Fitting a nanobody to a bacterial XRE family regulator

The site posed a mixed chemical problem: a binder had to cover aromatic and aliphatic side chains on the target's helices and loops without stranding the charges and backbone groups among them. The target was a bacterial XRE family transcriptional regulator, and the binder was a nanobody. All structures and binding outcomes here were computed, and none was measured.

Target sequence: MLTGILTLEIWNMNKKEFTYILGQNIRQIRTKLGISQTELASRCGKDQQHIELIENGKTTCTSYTLFLICKALECSSDDLIPLTPDH

Starting nanobody: QVQLVETGGGLVQPGGSLRLSCTASGFTIRYLIMTWYRQAPGKQRELVAVISNTGSRTNYTDSVRGRFTISRDNTKNMVYLQMNSLKPEDTAVYYCNVLGGGSWGQGTQVTVSS

Predicted complex (target, then binder):
């Protein structure tokens, strides 16, 4: 891992593995911004336990929750899910 | 209410074309990677195409590369899939989704049959 953000080979990855990697990347961006899980949860209208489950890969995001996280972290999901280059 | 609605499916002959649309409501897609998946009878849902939040990067599964084009219009909150040179093996229900999201719409049926 060169940047602390996991890259994804989305065609060959199962859902559980994808969920884990997404959660770790959310955590990495959040911690780089100095934002606690409680603060991220507040920005998303969620409780801290929900954010913790997402970051630990224990639950999937709804489309709306992922949108709220991106808005709260001032990022796009491209930042959370770096795609491999198209060949 | 938050939803993704797929339209544009139908019955078409091999070699034909269809254009699928996906309308998002209740949230904006402009920050999000969007996808098309498909599910044929008796098979697992498979990723077909992906498009970055601005539309600048796209990718496709090998079986559709060169025939399908994913695009988006963030001002209309829509995603599209232009499907050309259709083959019987493209027969499936097509779904759009947010990459990393867990909510699915009803999909739109595409049937390619002579």
């Amino acid at each position: 891992m060169l940047t602390g953000i996991l890259t994804l080979e989305i065609w060959n990855m199962n859902k559980k593995e994808f969920t884990y990697i997404l959660g770790q990347n959310i955590r990495q961006i959040r911690t780089k911004l100095g934002i606690s899980q409680t603060e991220l949860a507040s920005r998303c209208g969620k409780d801290q336990q929900h954010i913790e489950l997402i970051e630990n890969g224990k639950t999937t995001c709804t489309s709306y929750t992922l949108f709220l996280i991106c808005k709260a972290l001032e990022c796009s999901s491209d930042d959370l899910i770096p795609l491999t280059p198209d060949h | 209410q938050v939803q993704l609605v797929e339209t544009g499916g139908g019955l078409v002959q091999p070699g034909g074309s269809l254009r699928l649309s996906c309308t998002a409501s209740g949230f904006t897609i402009r920050y999000l990677i969007m996808t098309w998946y498909r599910q044929a009878p008796g098979k697992q849902r498979e990723l077909v195409a992906v498009i970055s939040n601005t539309g600048s990067r796209t990718n496709y599964t090998d079986s559709v590369r060169g025939r399908f084009t994913i695009s988006r219009d963030n001002t209309k909150n829509m995603v599209y899939l232009q499907m050309n040179s259709l083959k019987p093996e493209d027969t499936a229900v097509y779904y759009c989704n947010v990459l990393g999201g867990g909510s699915w719409g009803q999909g739109t049926q595409v049937t390619v049959s002579s």

Numbering ran sequentially along each chain, without an antibody scheme. Each trial edited the binder and was compared with the parent, the best design up to that point.

Trial 1 combined N59Y in CDR2 with L99P in CDR3. N59 lay against target W11 and D86, and L99 against target I10, F18 and I81. With these edits in place, the binder was predicted to fall far short of the parent. No reliable pose emerged. Proline shortens the side chain and constrains the backbone, which may have spoiled the hydrophobic contact, although N59Y could also have been responsible.

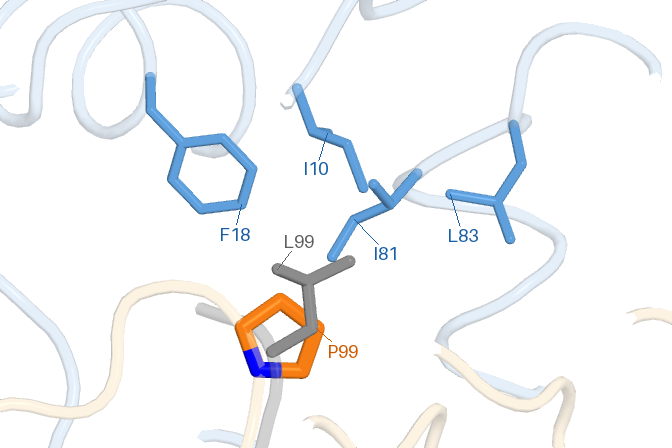
L99P on the parent's pose near target I10, F18, I81 and L83, with the old side chain gray, the new one orange and target residues blue. The close-ups each come from a single predicted structure, whose polar contacts are dashed; only those that persist from model to model count as bonds in the text.

Trial 2 made N53R in CDR2 and G102D in CDR3. N53 touched target S76 and D78, hydrogen bonding to D78 through its backbone, while G102 shared a backbone hydrogen bond with target C61. Once this variant was adopted, the modelled binder held the target about as before. D102 kept the backbone bond and added a salt bridge to target K15 and a hydrogen bond to T60. Binder S103 also engaged target T62 and S63. However, R53 merely rested against D78, and binder Y31 lost contact with target F67. Gains and losses may have cancelled, and the parent was kept.

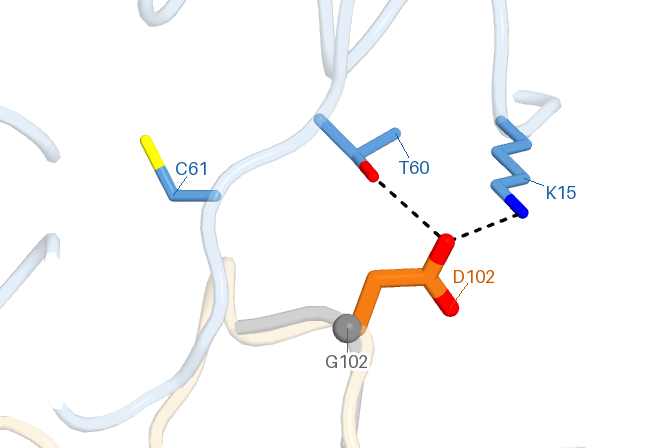
G102D beside target K15, T60 and C61.

Trial 3 made L32W and I33Q in CDR1. L32 nestled against target L66 and F67. I33 contacted target S77, D78, I81 and L83, with a hydrogen bond from its backbone to S77. Here the edits sharply lowered predicted binding. The placement was uncertain, but the bulky indole, the long polar glutamine or both may have fitted poorly.

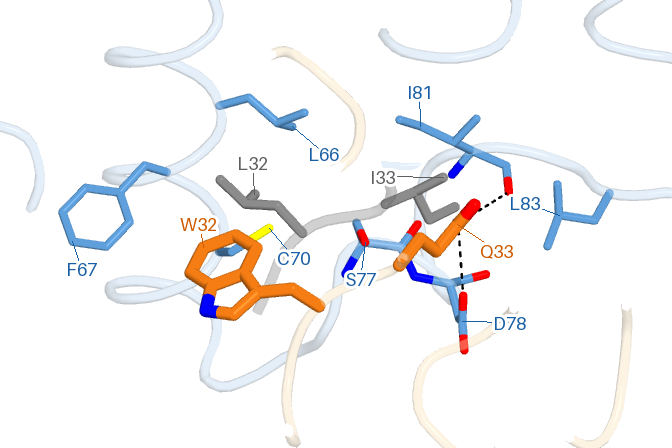
L32W and I33Q near target L66, F67, S77, D78, I81 and L83.

Trial 4 paired S52T with N53F in CDR2. S52 only grazed target D78, while N53 met S76 and D78. With both in place, the binder appeared to bind far more weakly than the parent in the model. No dependable pose was found. A phenyl ring offers little to a hydroxyl and a carboxylate, though the added branch at 52 may also have mattered.

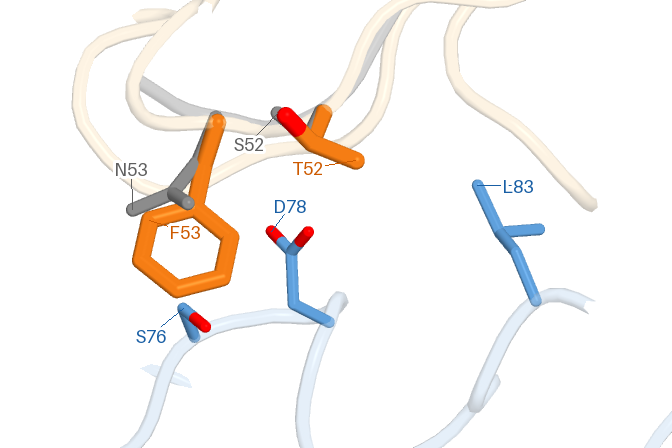
S52T and N53F on the parent's pose near target S76, D78 and L83.

Trial 5 combined L32W with I33A, replacing the leucine against target L66 and F67 and the isoleucine reaching toward I81 and L83. The resulting binder was predicted to hold the target much more loosely. Its position was unresolved. A small neighbour did not rescue W32, which cast suspicion on the tryptophan without isolating it.

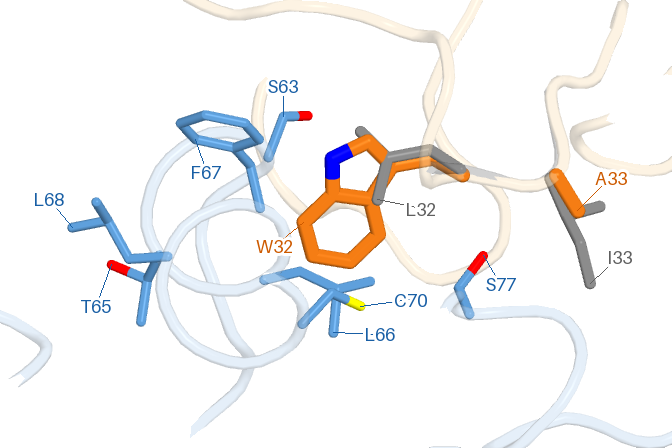
L32W and I33A on the parent's pose near target L66, F67, C70 and S77.

Trial 6 introduced L32F and N53H, where the old residues touched target L66 and F67, and S76 and D78, respectively. Here computed binding dropped steeply. No trustworthy contacts were available to explain it, but both edits put rigid rings where smaller side chains had fitted.

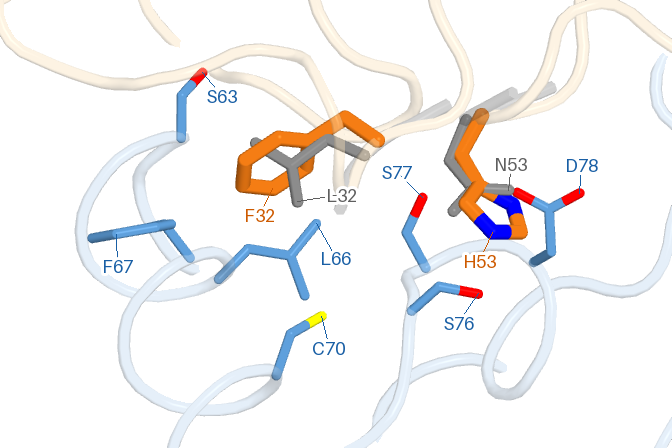
L32F and N53H near target L66, F67, S76 and D78.

Trial 7 made G26I in CDR1 and V50P in CDR2. G26 skimmed target Y64, and V50 lay against target I10, W11 and L83. With this pair, the binder was predicted to underperform the parent. The pose was doubtful. Proline removes a backbone hydrogen bond donor and may have disturbed the strand facing this hydrophobic patch, while losing glycine may have strained CDR1.

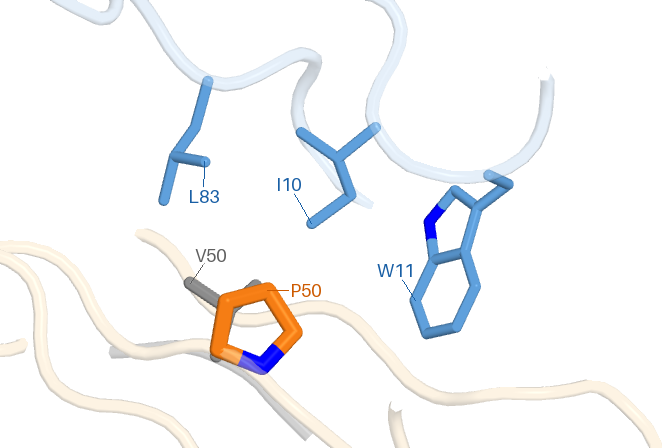
V50P beside target I10, W11 and L83.

Trial 8 combined I33V with V98L in CDR3. I33 spanned target S77, D78, I81 and L83, and V98 touched target S63. Once these were adopted, the modelled binder gripped the target far more loosely. No convincing pose remained to explain why. Chemically conservative edits were evidently no guarantee of a preserved fit.

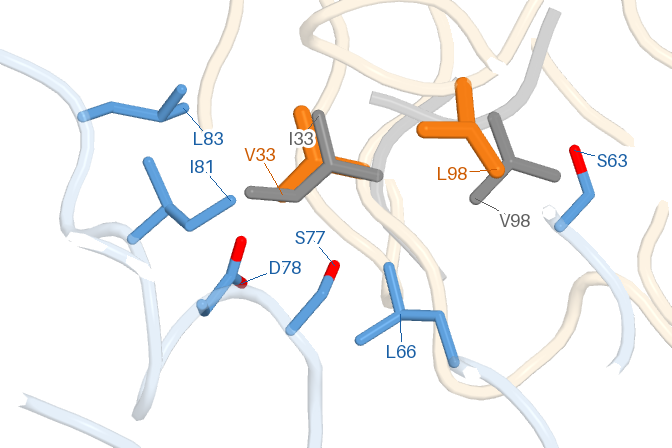
I33V and V98L near target S63, L66, S77, D78, I81 and L83.

Trial 9 made R57S in CDR2 and S103T in CDR3. R57 formed a salt bridge with target D78, whereas S103 only brushed target T62 and S63. Here the edits greatly reduced predicted binding. The complex could not be placed reliably. Serine has neither arginine's charge nor its reach, so loss of the salt bridge was a likely cause.

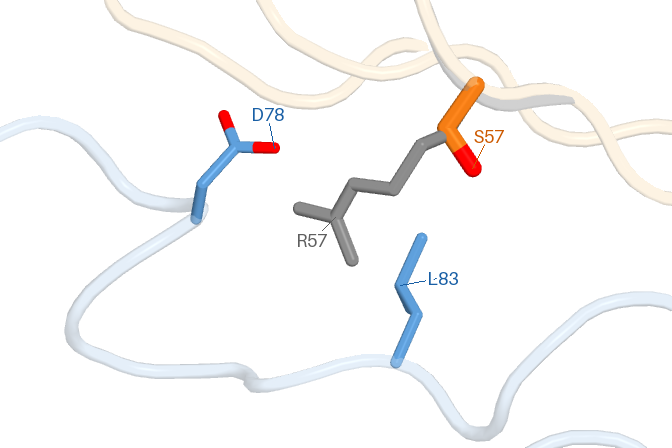
R57S on the parent's pose near target D78 and L83.

Trial 10 paired S52A with R57I, replacing both the light contact and the salt bridge to target D78. With these in place, the binder was expected to trail the parent by a wide margin. The pose was again unreliable. Neither a polar nor a hydrophobic replacement for R57 had fared well, consistent with a need for its charge, although each came with another edit.

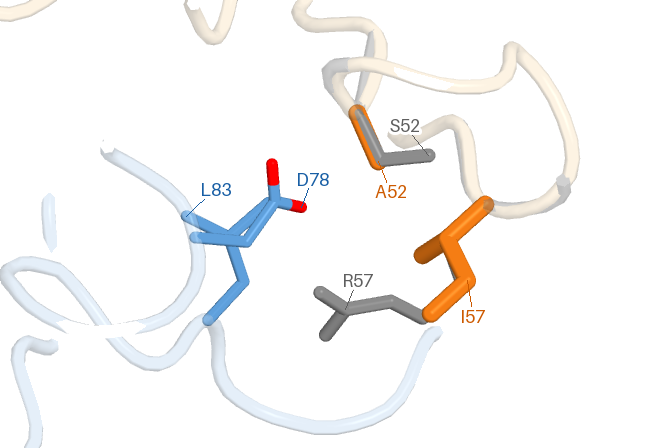
S52A and R57I on the parent's pose near target D78 and L83.

Trial 11 made Y31N in CDR1 and N53Q. Y31 leaned on target F67 and shared a backbone hydrogen bond with S77, while N53 bordered S76 and D78. This variant was predicted to bind much more loosely. Its arrangement was unclear. Asparagine could in principle keep the backbone bond, so the missing aromatic surface was a plausible cost.

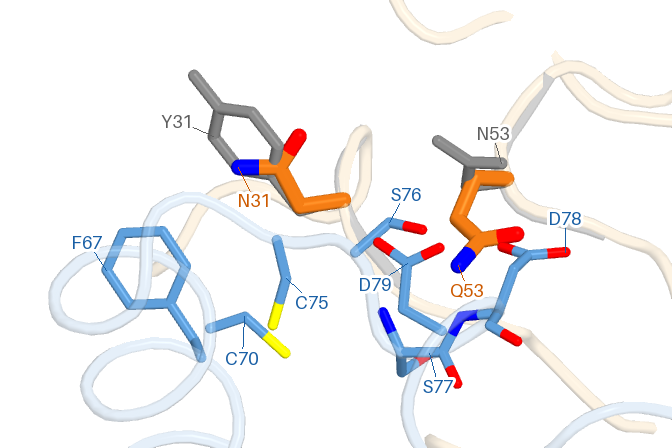
Y31N and N53Q on the parent's pose near target F67, S76, S77 and D78.

Trial 12 combined I33D with T58Q in CDR2. I33 sat by target S77, D78, I81 and L83, and T58 scarcely reached target D86. Here modelled binding fell heavily. No firm pose resulted, but a carboxylate placed between target D78 and hydrophobic side chains would probably have suffered both repulsion and poor hydration.

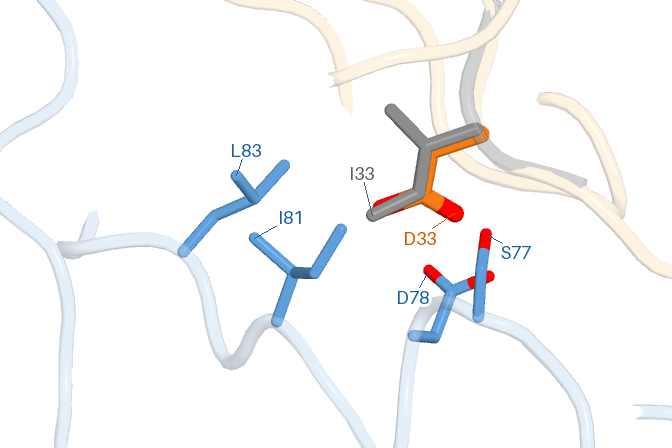
I33D on the parent's pose near target S77, D78, I81 and L83.

Trial 13 made L32V and G101Q in CDR3. L32 contacted target L66 and F67, and G101 passed lightly over target C61, T62, S63 and L66. With both edits, the binder was predicted to do far worse than the parent. The placement was uncertain. Valine may have been too short, or glutamine may have crowded a space that glycine left open.

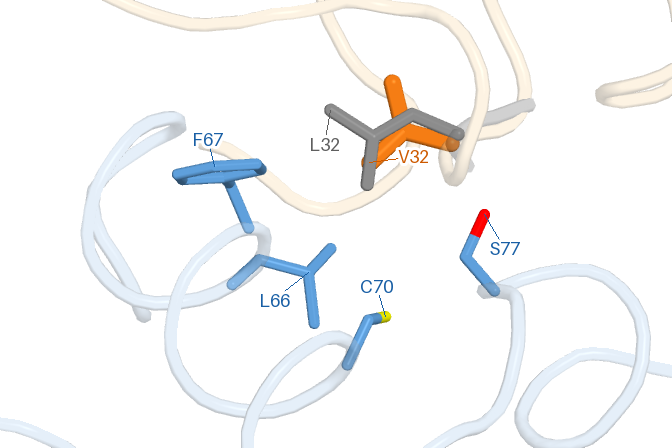
L32V on the parent's pose near target L66, F67, C70 and S77.

Trial 14 made T28W and I33S in CDR1. T28 touched target F67, and I33 had its backbone bond to target S77 and its contacts with D78, I81 and L83. Once this variant was adopted, the binder was predicted to hold the target far more tightly. W28 lay against F67, while S33 gave up the nonpolar contacts, kept the backbone bond and added a side-chain hydrogen bond to S77. Binder Y31 gained contact with target C70 and K71. Binder N53 traded its D78 contacts for a hydrogen bond to target S76, and L99 lost target I10. A broad ring and a compact hydroxyl may together have seated CDR1 better, but neither could be credited alone. Both were carried forward in the new parent.

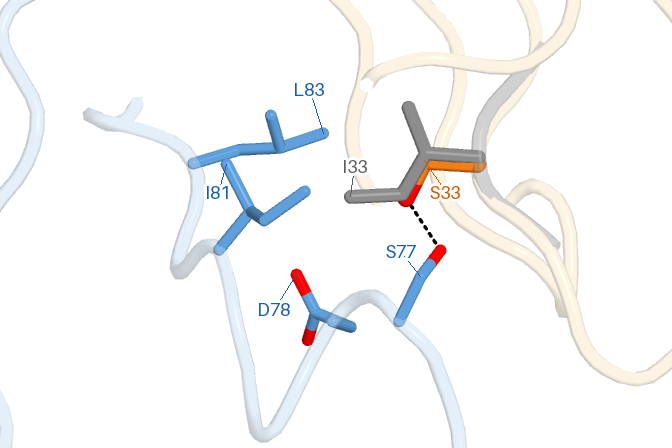
I33S beside target S77, D78, I81 and L83.

Trial 15 combined I51D and S52P in CDR2. Both old residues grazed target L83, and S52 also grazed D78. Here predicted binding declined drastically. No credible pose emerged, and such faint contacts hardly explained the loss. A new charge next to a proline may have distorted CDR2 itself.

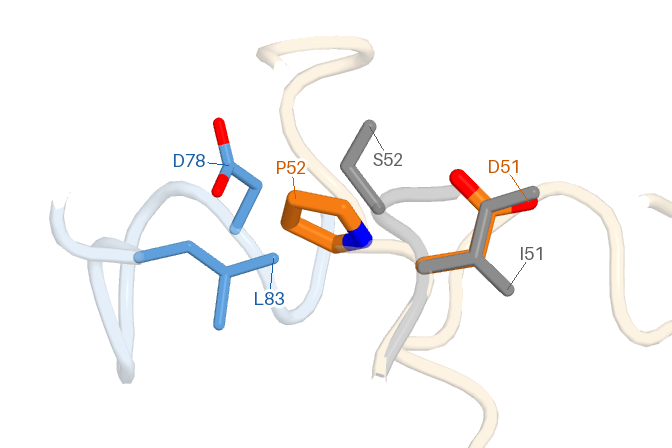
I51D and S52P on the parent's pose near target D78 and L83.

Trial 16 made Y31K and N59G. Y31 now covered target F67, C70 and K71 while keeping its backbone bond to S77. N59 touched target W11 and D86 and hydrogen bonded to the T84 backbone. With these edits, the modelled binder lagged far behind the parent. Its pose was undetermined. Lysine removed the ring and brought positive charge near K71, while glycine removed the amide, and either could have hurt.

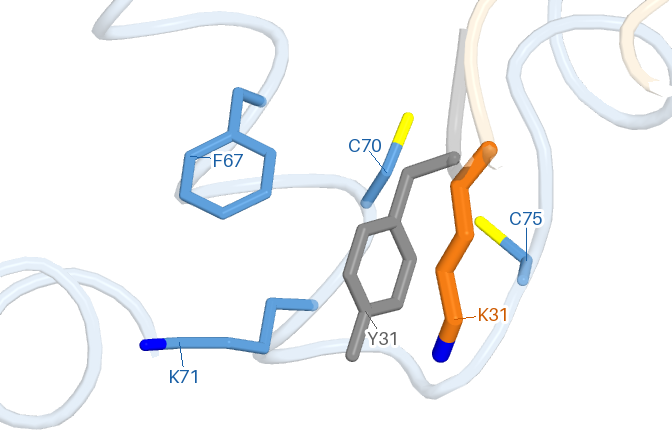
Y31K near target F67, C70, K71 and C75.

Trial 17 paired T58Y with G100Y in CDR3. T58 had only marginal contact with target D86, as did G100 with target F18, L22, C61, L66 and I81. The resulting binder was predicted to bind more tightly. Y100 hydrogen bonded to the backbone of target M13 and lay against N14, K15 and F18, whereas Y58 still only skimmed D86. Binder F27, V98 and L99 picked up target S63, L66 and I10, respectively. The contacts suggested that Y100 filled unused space, though it was not tested alone. This variant became the parent.

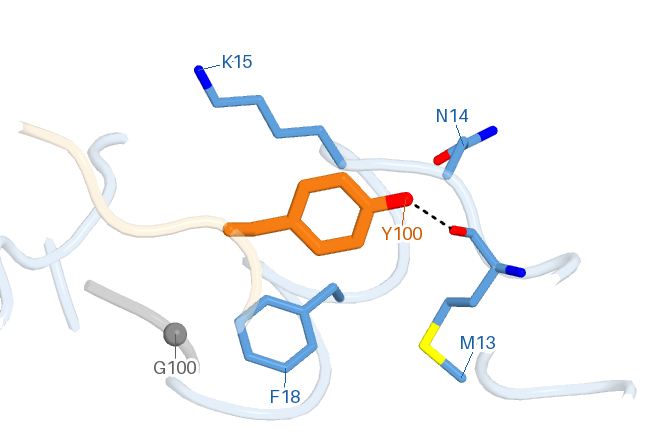
G100Y near target M13, N14, K15 and F18, with the earlier binder laid onto the new pose.

Trial 18 made L32N and N97T in CDR3. L32 still rested against target L66 and F67, while N97 by now made only slight contact with target S63. Here the edits severely weakened computed binding. No reliable pose was obtained. An amide probably suited the greasy patch poorly. Larger, smaller and polar replacements for L32 had all fared badly, though always in pairs.

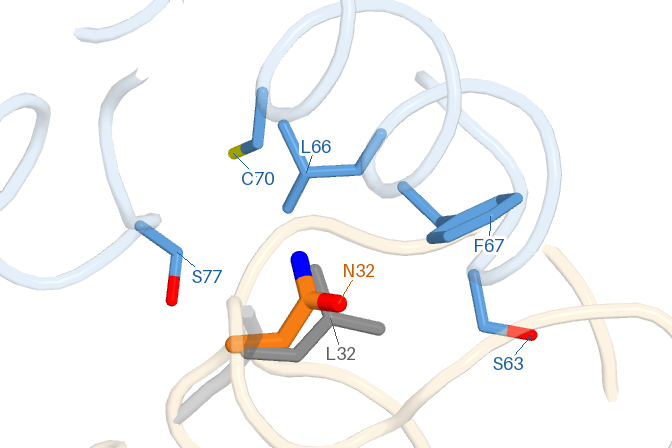
L32N on the parent's pose near target S63, L66, F67, C70 and S77.

Trial 19 combined S33Y with Y100L. S33 hydrogen bonded to target S77, and Y100 bonded to the target M13 backbone while touching N14, K15 and F18. With these in place, the binder was predicted to fall well below the parent. The placement was doubtful. Tyrosine may have been too large at 33, and leucine could not supply the hydroxyl at 100.

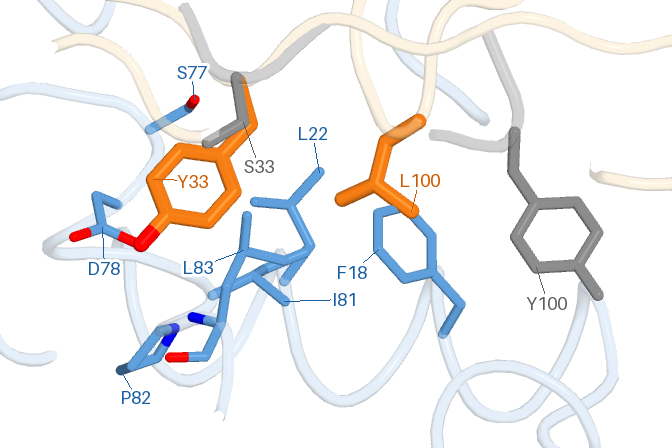
S33Y and Y100L on the parent's pose near target F18, L22, S77, D78, I81 and L83.

The best design overall came from trial 17 and carried T28W, I33S, T58Y and G100Y. It was predicted to bind far better than the starting nanobody, with a confidently modelled interface.

Final nanobody: QVQLVETGGGLVQPGGSLRLSCTASGFWIRYLSMTWYRQAPGKQRELVAVISNTGSRYNYTDSVRGRFTISRDNTKNMVYLQMNSLKPEDTAVYYCNVLYGGSWGQGTQVTVSS

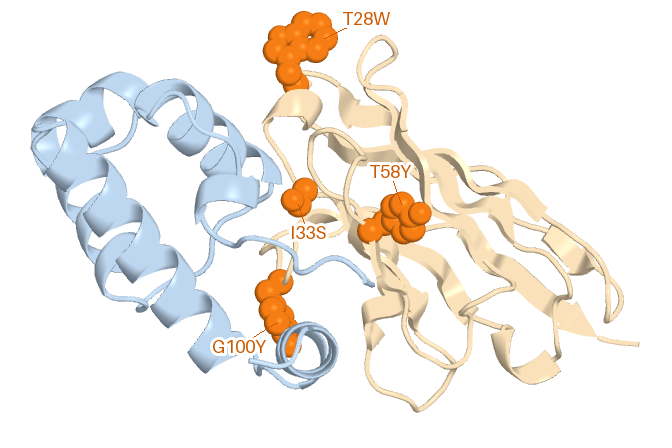
The final complex, with the target pale blue, the binder pale orange and the changed side chains as orange spheres.

The predictions favored aromatic binder residues at 27, 28 and 31 around target F67, with leucine at 32 against L66 and F67. At 33 they favored serine, which hydrogen bonded to target S77. In CDR3 they favored L99 against target I10 and F18, and tyrosine at 100, with a ring for F18 and a hydroxyl for the M13 backbone. Binder R57 and R65 supplied positive charge to target D78 and D86, while L47, N59 and T61 covered target W11. Y58 had no clear role.

The predictions argued against replacing L32 or R57, removing the ring at 31, placing bulk or negative charge at 33, and putting proline at 50, 52 or 99. Since every edit came with a partner, these preferences remained inferences from pairs.